# Side-chain swaps in a nanobody against a Methylocystis DUF3303 protein

A phenylalanine sits on a β-strand near the amino terminus of the target, a DUF3303 domain-containing protein from Methylocystis. The surrounding site combines strands with loops that carry acidic and hydrophobic side chains.

Target sequence: MSIFVTCSSAYSPEEARQKIAQADDRYHDILKHFWISEVGEPLPHERERAAEYGVTANSGFLVQWNKEGGAEYIPAIPRIIYEVFGRDNVLVFDLDYELIPPS

Starting nanobody (VHH): QLQLQESGPGLVKPSETLSLTCTVSGGSVTDENYLWSWIRQPPGKGLEWIGHILGGIHAYYNPSLKNRVTISVDTSKNQFSLKLSSVTAADTAVYYCARYDLRRYEYDSRGQGTLVTVSS

This is the structural model for those sequences.
Amino acid sequence: MSIFVTCSSAYSPEEARQKIAQADDRYHDILKHFWISEVGEPLPHERERAAEYGVTANSGFLVQWNKEGGAEYIPAIPRIIYEVFGRDNVLVFDLDYELIPPS
Amino acid sequence: QLQLQESGPGLVKPSETLSLTCTVSGGSVTDENYLWSWIRQPPGKGLEWIGHILGGIHAYYNPSLKNRVTISVDTSKNQFSLKLSSVTAADTAVYYCARYDLRRYEYDSRGQGTLVTVSS
């Protein structure tokens, strides 16, 4: 079974890639256990939903557990994303598409 | 190669249920790397996402439609289906089934589309 979070970001796709690179550099020991998708345009409903939370979504991506150890780090993924992107610049959704709020 | 083919009636009466099936070949409807999706395009308008299903179990729907829509999977036939209840003329559209690649964050396949007209 896939375990993942979906992220809707206020950053442009290029800026989001830079933030992901920063996260990977800072948290490599954790993030090596995860696959991070290409950065792309948000789905239409994701743009609308982000606006409900006060975020104008300009990019989207997914972080997925690669099933090769590090399962204990799965709960840390939303925290890392919110820290690196800024809690006002990104929304993280769980695999049931429910918002995981910043802690 | 992955192929998606929509099937179902092209004419539905108001207040009845629109029912479409997507037959998938070259892939599995239970593959959790993909969202198996229904989208539509009303005449003269843009694409509207209806909903999707993940792993044959987790269905999510456009909030504007959620009380009228059901997406389900038949794993034995490798199909996924759309039911949209209580239709009106506003539901006239070309309906597409599509596969969304979760790792690439993009649609990578779409059926040819089928026009459904809601009319007396």

All structures and binding outcomes described here are computed, not measured. Each mutant is compared with the parent sequence, meaning the best design up to that point, and its swaps are carried forward only where stated. Numbering is sequential along each chain and follows no antibody scheme. All swaps are in the binder, whose three binding loops are CDR1, CDR2 and CDR3.

## Y60H + Y107R

Binder Tyr60 in CDR2 becomes histidine and Tyr107 in CDR3 becomes arginine. The starting design has no reliable pose, so their original contacts are unknown. Given these swaps, the binder is predicted to bind the target worse. The mutant cannot be placed reliably either, leaving the loss unexplained.

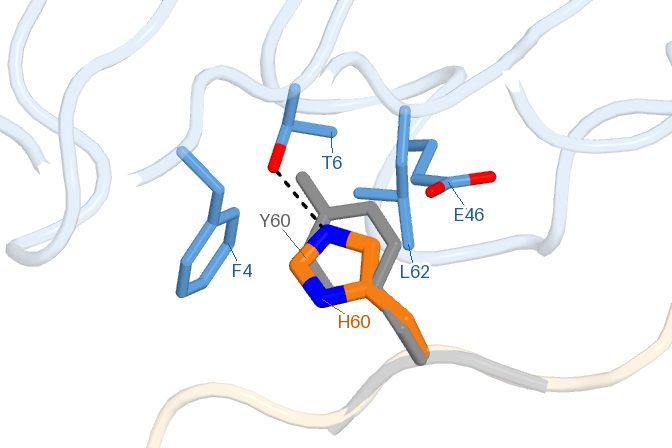
Y60H near target Phe4, Glu46 and Leu62 (blue), with the old side chain gray, the new one orange and the old binder laid onto the new pose. Dashes in these pictures mark polar contacts in a single prediction; a bond that most other predictions lack is treated as absent in the text.

## L35V + Y105T

Binder Leu35 in CDR1 and Tyr105 in CDR3, neither with known partners, become smaller, β-branched residues. The pair is predicted to leave the nanobody a weaker binder. Its pose remains too uncertain to suggest why.

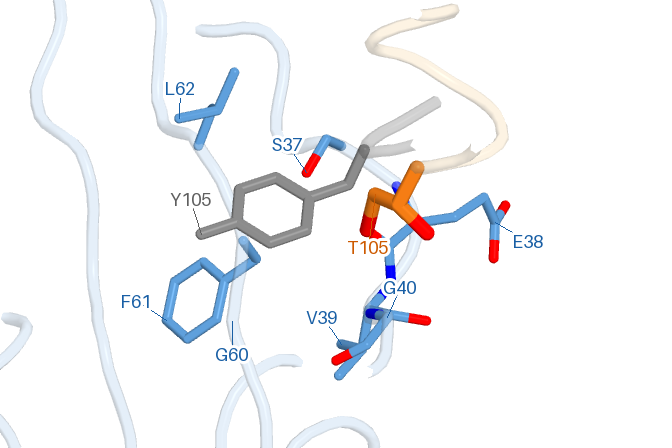
Y105T beside target Glu38, Gly40, Phe61 and Leu62.

## L35V + Y105D

The same CDR1 valine accompanies an acidic replacement for binder Tyr105. Predicted binding is down against the parent sequence. Aspartate trades a ring for a charge, but no dependable contacts connect this to the result.

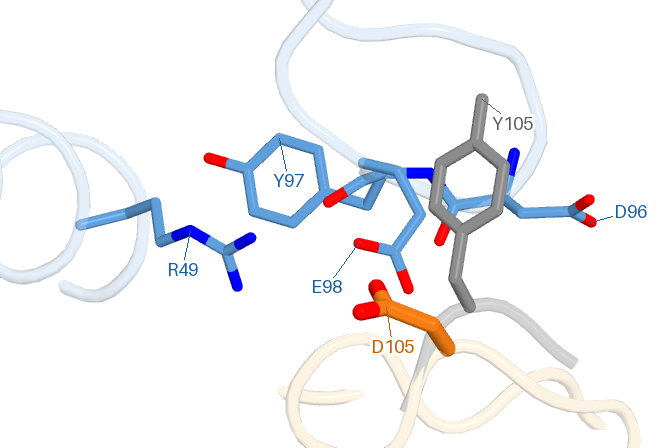
Y105D near target Arg49, Asp96 and Tyr97, with the old binder laid onto the new pose.

## Y105Q

Binder Tyr105 alone changes, to neutral, polar glutamine. Under Y105Q, modelled binding is worse. Although the pose is unresolved, this isolated swap suggests that tyrosine supplies something glutamine lacks, perhaps a broad packing surface.

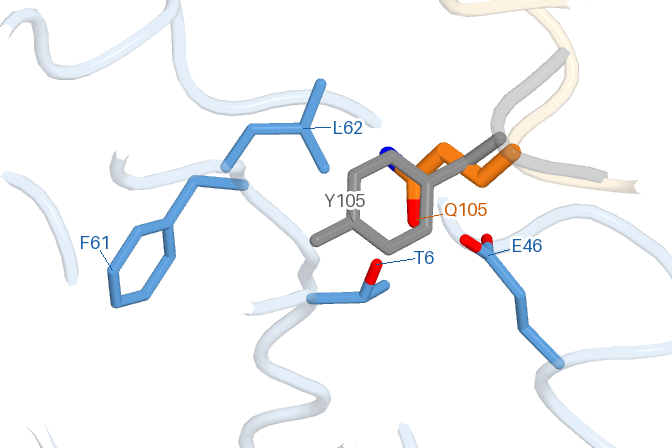
Y105Q near target Glu46, Phe61 and Leu62, with the old binder laid onto the new pose.

## Y60D + R103L

Binder Tyr60 becomes aspartate and CDR3 Arg103 becomes leucine, making the nanobody more negative. With both swaps, it is predicted to bind worse. No trustworthy interface emerges, and the two effects cannot be separated.

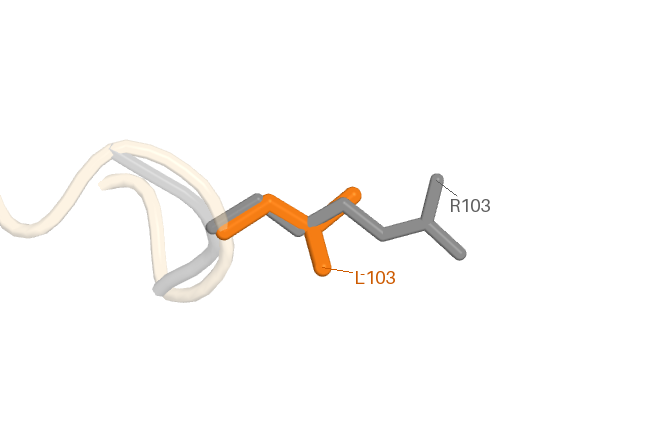
R103L with the old binder laid onto the new pose and no target residue close enough to draw.

## Y60N + R103N

Asparagine replaces both binder Tyr60 and Arg103. These shorter polar side chains are expected to leave it a weaker binder. Placement on the target is again uncertain, so contacts offer no explanation.

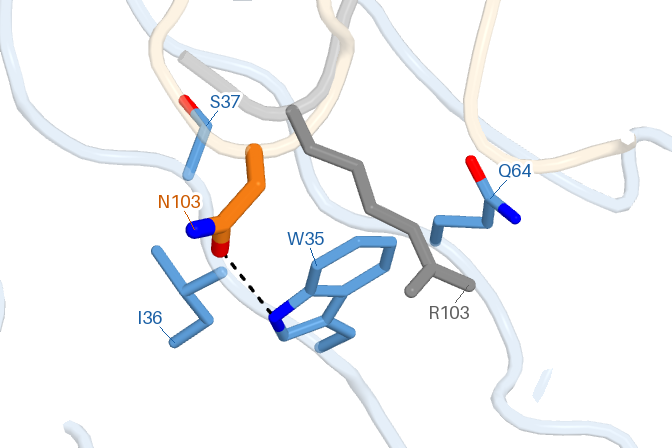
R103N beside target Trp35, Ser37 and Gln64.

## L54Y + R104K

Binder Leu54 in CDR2 becomes tyrosine and Arg104 in CDR3 becomes lysine; neither old residue has an assignable contact. Predicted binding is sharply up, and this mutant becomes the parent sequence.

The complex now has a defined pose. Binder Tyr54 rests against target Phe4 and hydrogen-bonds to target Ser2, whereas Lys104 only grazes target Glu38. The pairing of aromatic rings is the likelier source of the gain, although neither swap is tested alone.

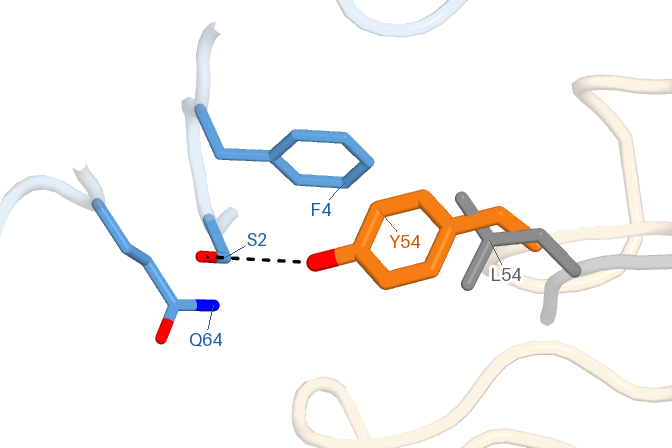
L54Y beside target Ser2, Phe4 and Gln64.

## R103L

Binder Arg103, here changed to leucine, lies against target Trp35, hydrogen-bonds to target Gln64 and pairs backbone to backbone with target Glu38. Under R103L, computed binding is far worse.

Only the backbone bond survives, and binder Glu32 also loses contacts with target Ser2 and Gln64. Branched leucine probably cannot match the reach and flat, cationic tip that suit arginine to a tryptophan ring.

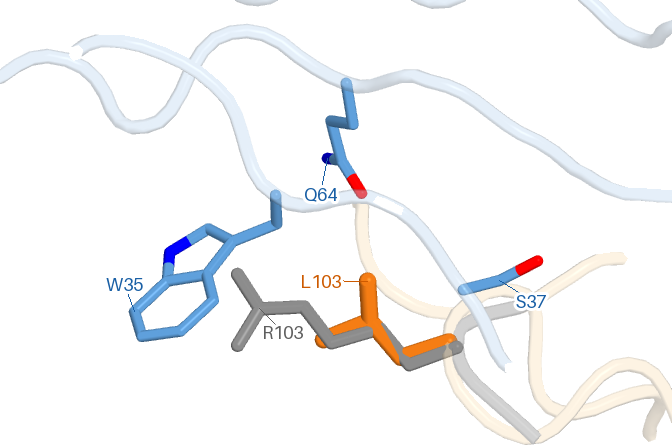
R103L beside target Trp35, Ser37 and Gln64.

## L35V + Y60F

Binder Leu35, which brushes target Phe4 and Tyr97, shortens to valine, while Tyr60, which leans on target Tyr97, loses its hydroxyl. So changed, the binder is expected to bind worse.

Val35 holds no lasting contact, Phe60 stays against target Tyr97, and binder Tyr54 picks up target Leu95. Either the shorter reach or the missing hydroxyl could be responsible.

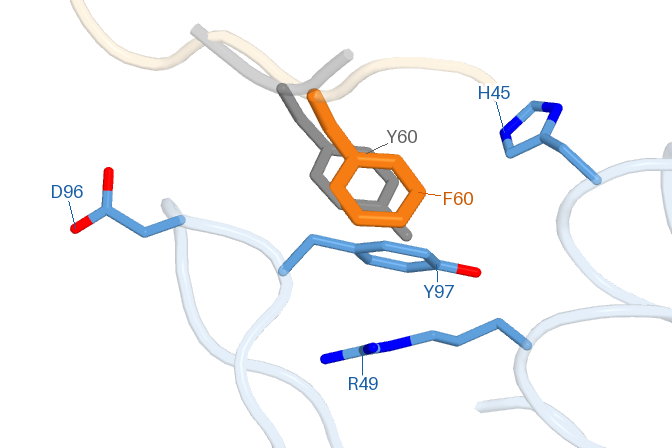
Y60F beside target His45, Arg49, Asp96 and Tyr97.

## L35F + Y60F

The same binder residues, Leu35 near target Phe4 and Tyr60 against target Tyr97, both become phenylalanine. The swaps are predicted to leave a weaker binder.

Phe35 meets target Phe4 and Leu62, Phe60 spreads over target Leu95 to Tyr97, and binder Tyr54 gains a hydrogen bond to target Gln64. However, binder Leu102 loses its contact with target Phe4, so the added bulk may displace existing packing.

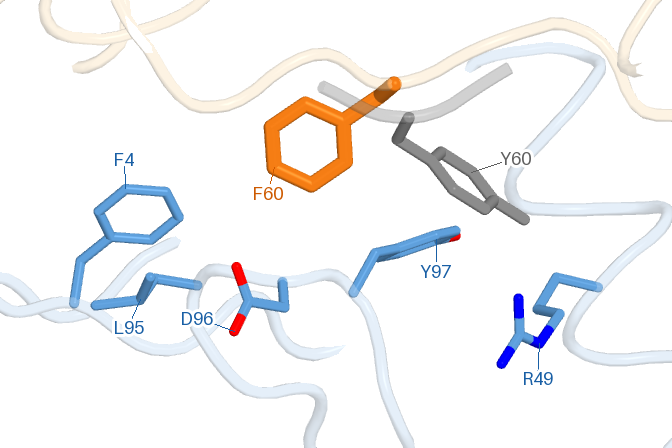
Y60F beside target Phe4, Leu95, Asp96 and Tyr97.

## E32L

Leucine replaces binder Glu32 in CDR1, which forms a salt bridge with target Lys67, contacts target Ser2 and has a backbone hydrogen bond to target Gln64. Modelled binding is steeply down against the parent sequence.

Leu32 scarcely reaches target Gln64 and Lys67, and binder Leu102 comes away from target Phe4. A nonpolar side chain cannot pair with lysine's charge, which plausibly removes an anchor for the loop.

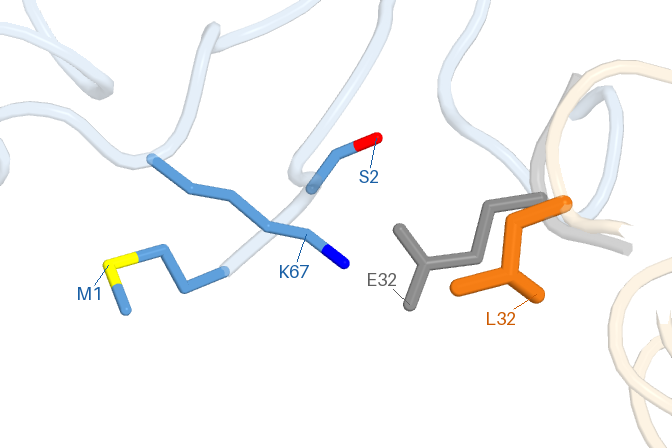
E32L beside target Met1, Ser2 and Lys67.

## H52L

Binder His52 in CDR2, which sits against target Tyr97, becomes leucine. Under H52L, predicted binding is far worse. The mutant no longer adopts a reliable pose. Histidine's flat, polar ring may fit the tyrosine or support the loop's shape, but there are no new contacts to judge by.

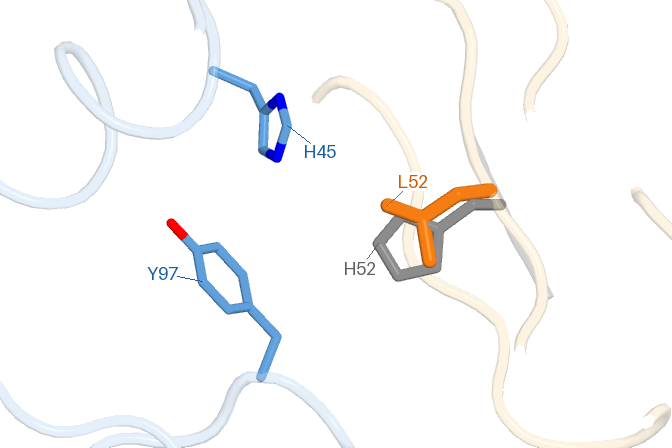
H52L beside target His45 and Tyr97.

## D31S + H58R

Binder Asp31 in CDR1, which has no stable partner, becomes serine. Arginine replaces CDR2 His58, which contacts target Leu95 and Asp96 and hydrogen-bonds to the latter. Given this pair, the binder is predicted to bind worse.

Arg58 lies along target Met1 and Leu95 but misses Asp96 despite the complementary charge. Binder Tyr60 gains contact with that aspartate. The lost hydrogen bond is a plausible cost, though D31S may contribute.

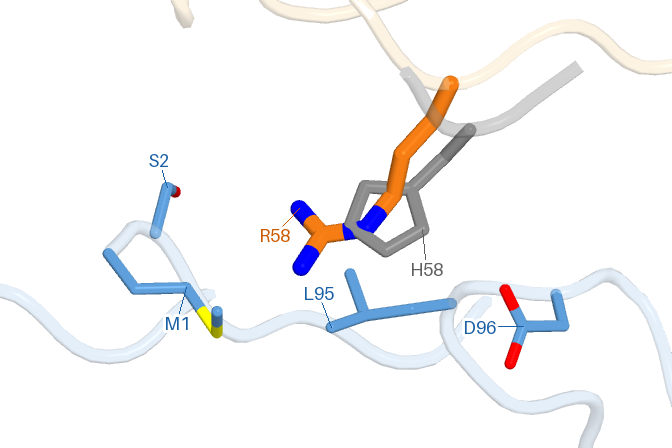
H58R beside target Met1, Leu95 and Asp96.

## E32H + Y60G

Binder Glu32, the salt-bridge partner of target Lys67, becomes histidine, and Tyr60, against target Tyr97, becomes glycine. Together they are expected to leave a weaker binder.

His32 keeps the backbone bond to target Gln64 and hydrogen-bonds to Lys67, while Gly60 only skims target Leu95 and Asp96. Binder Leu35, Trp49 and Tyr54 gain contacts, but His58 lets go of target Asp96. Those gains apparently fail to offset the lost charge pair and CDR2 contacts.

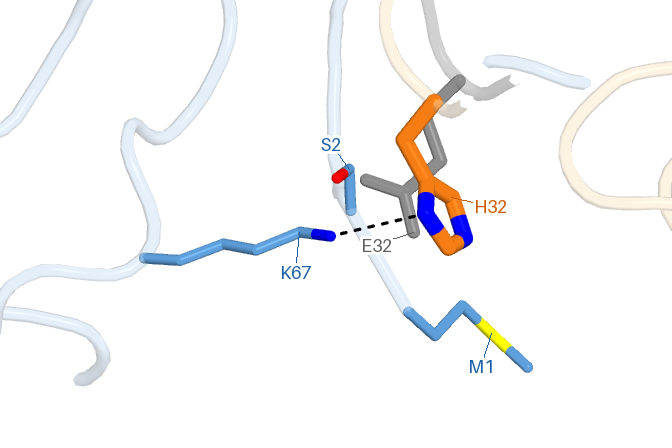
E32H beside target Met1, Ser2 and Lys67.

## L102M

Binder Leu102 in CDR3, nestled against target Phe4 and Leu62, becomes methionine. Computed binding is up, and the swap joins the parent sequence.

Met102 touches the same residues. Binder Tyr54 gains contact with target Ile3, while binder Glu32 loses its contact with target Ser2. The contacts alone explain little, but a flexible, unbranched side chain may fit this hydrophobic strand surface more closely.

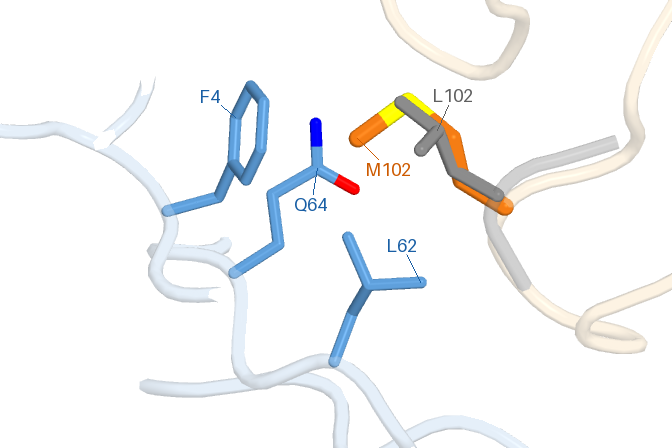
L102M beside target Phe4, Leu62 and Gln64.

## Y54F + Y60P

Binder Tyr54, now against target Ile3 and Phe4 and hydrogen-bonded to Gln64, becomes phenylalanine. Binder Tyr60, on target Tyr97, becomes proline. Under these swaps, predicted binding is far better, and both enter the parent sequence.

Phe54 covers target Ser2 and Phe4, Pro60 fits against target Asp96 and Tyr97, and binder Leu35 settles onto target Phe4. The hydroxyl at position 54 appears dispensable here, and proline may stiffen CDR2 in a suitable shape. Neither swap can be credited separately.

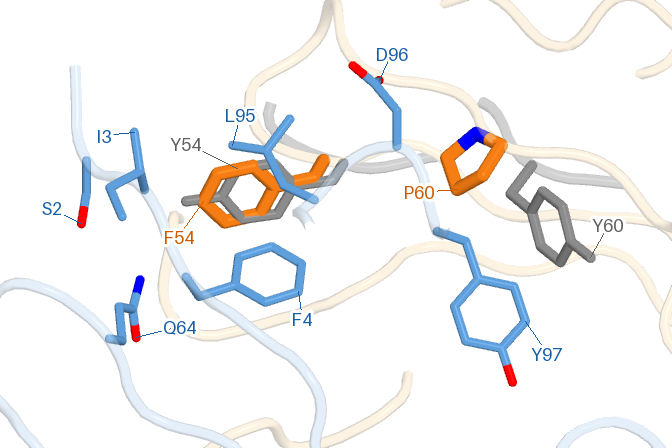
Y54F + Y60P beside target Ser2, Phe4, Gln64, Asp96 and Tyr97.

## P60N + Y105N

Asparagine replaces binder Pro60, on target Asp96 and Tyr97, and binder Tyr105, which spans target Gly40, Gly60, Phe61 and Leu62 and hydrogen-bonds to Glu46. With these swaps, the binder is expected to bind worse.

Asn60 retains proline's partners and bonds to the backbone of target Leu95. Asn105 touches target Leu62 and bonds to the target backbone at Glu38 and Gly60, while binder Tyr107 loses target Leu43. The new hydrogen bonds probably do not repay the loss of a broad ring and a rigid proline.

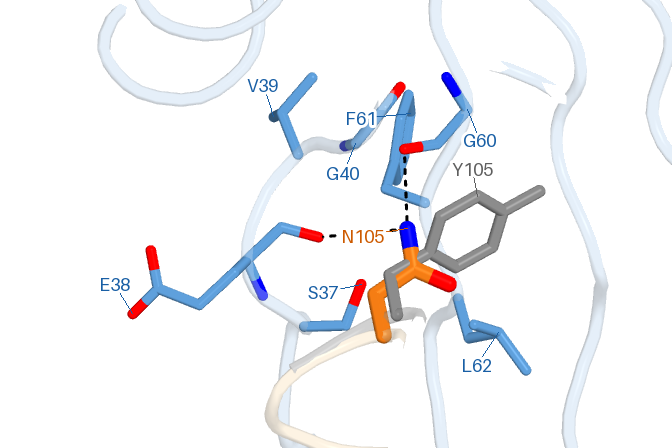
Y105N beside target Glu38, Gly40, Gly60, Phe61 and Leu62.

## P60N + R103K

Binder Pro60 again becomes asparagine, and lysine replaces Arg103, which contacts target Trp35 and the Glu38 backbone. The pair is predicted to leave a weaker binder.

Lys103 preserves both interactions. Asn60 bonds to the target Leu95 backbone and touches Asp96, but loses Tyr97. Both P60N mutants fall behind, consistent with a preference for proline, although lysine may also cover the tryptophan less well.

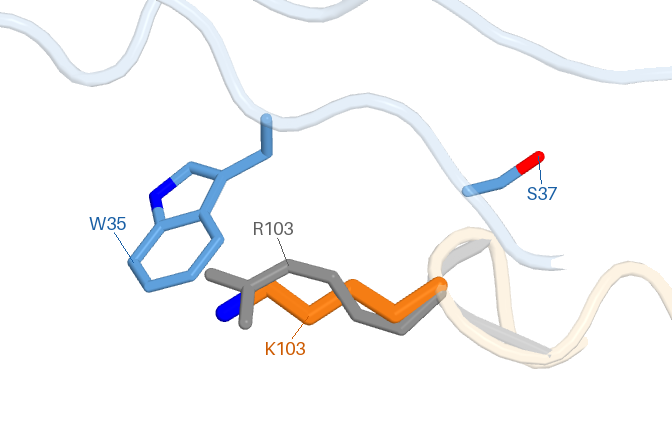
R103K beside target Trp35 and Ser37.

## H58S

Binder His58, now resting on target Met1 and Leu95 and hydrogen-bonded to Asp96, shrinks to serine. Expected binding is far down against the parent sequence. Ser58 makes no persistent target contact, probably because it is too short to bridge these two target loops.

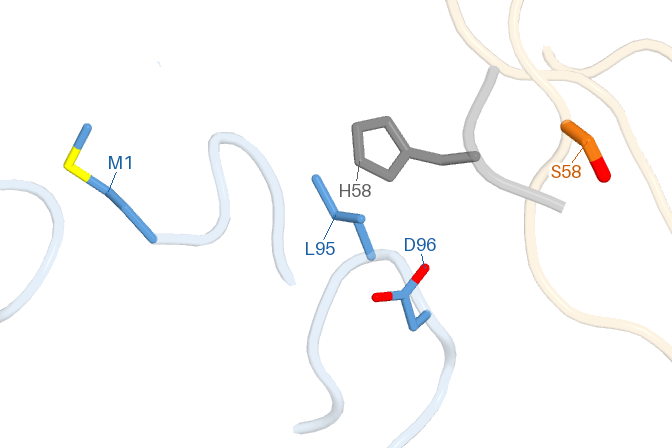
H58S beside target Met1, Leu95 and Asp96.

## L54F + Y60P + L102M + R104K

The best design overall carries these four swaps and is predicted to bind far better than the start, with a confidently modelled interface.

Final sequence: QLQLQESGPGLVKPSETLSLTCTVSGGSVTDENYLWSWIRQPPGKGLEWIGHIFGGIHAPYNPSLKNRVTISVDTSKNQFSLKLSSVTAADTAVYYCARYDMRKYEYDSRGQGTLVTVSS

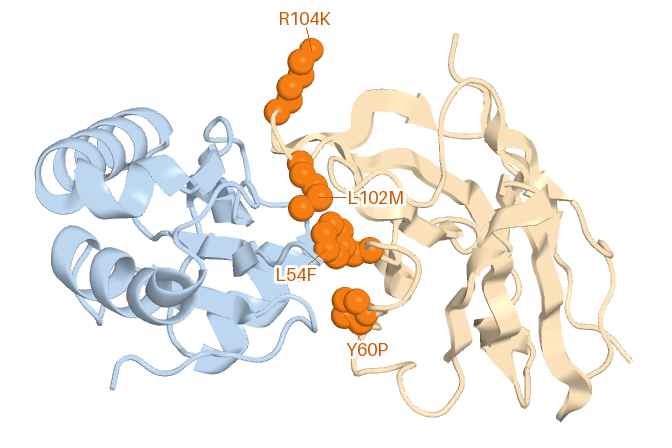
The whole final complex, with the target pale blue, the binder pale orange and side chains that differ from the start as orange spheres.

## What the target wants from a binder

The predictions favor hydrophobic cover for target Phe4, supplied by an aromatic ring at binder position 54, leucine at 35 and methionine at 102, which also reaches target Leu62. In CDR3 they favor Tyr105, lying across target Gly60 to Leu62 and bonding to Glu46, and Arg103 against target Trp35.

Along the target loop from Leu95 to Tyr97, the preferred binder residues are compact rings: His52, His58 with its hydrogen bond to target Asp96, and Pro60, whose benefit is seen only alongside Phe54. An acidic residue at binder position 32 complements target Lys67. Binder Ile57, Tyr107 and framework Trp49 add packing on target Met1, Leu43 and His45, respectively, though none is varied alone.

The predictions weigh most heavily against leucine at binder positions 32, 52 and 103, and against serine at 58. They also caution against adding bulk or hydrogen bonds at the expense of existing packing, since several mutants gain contacts and still fall behind.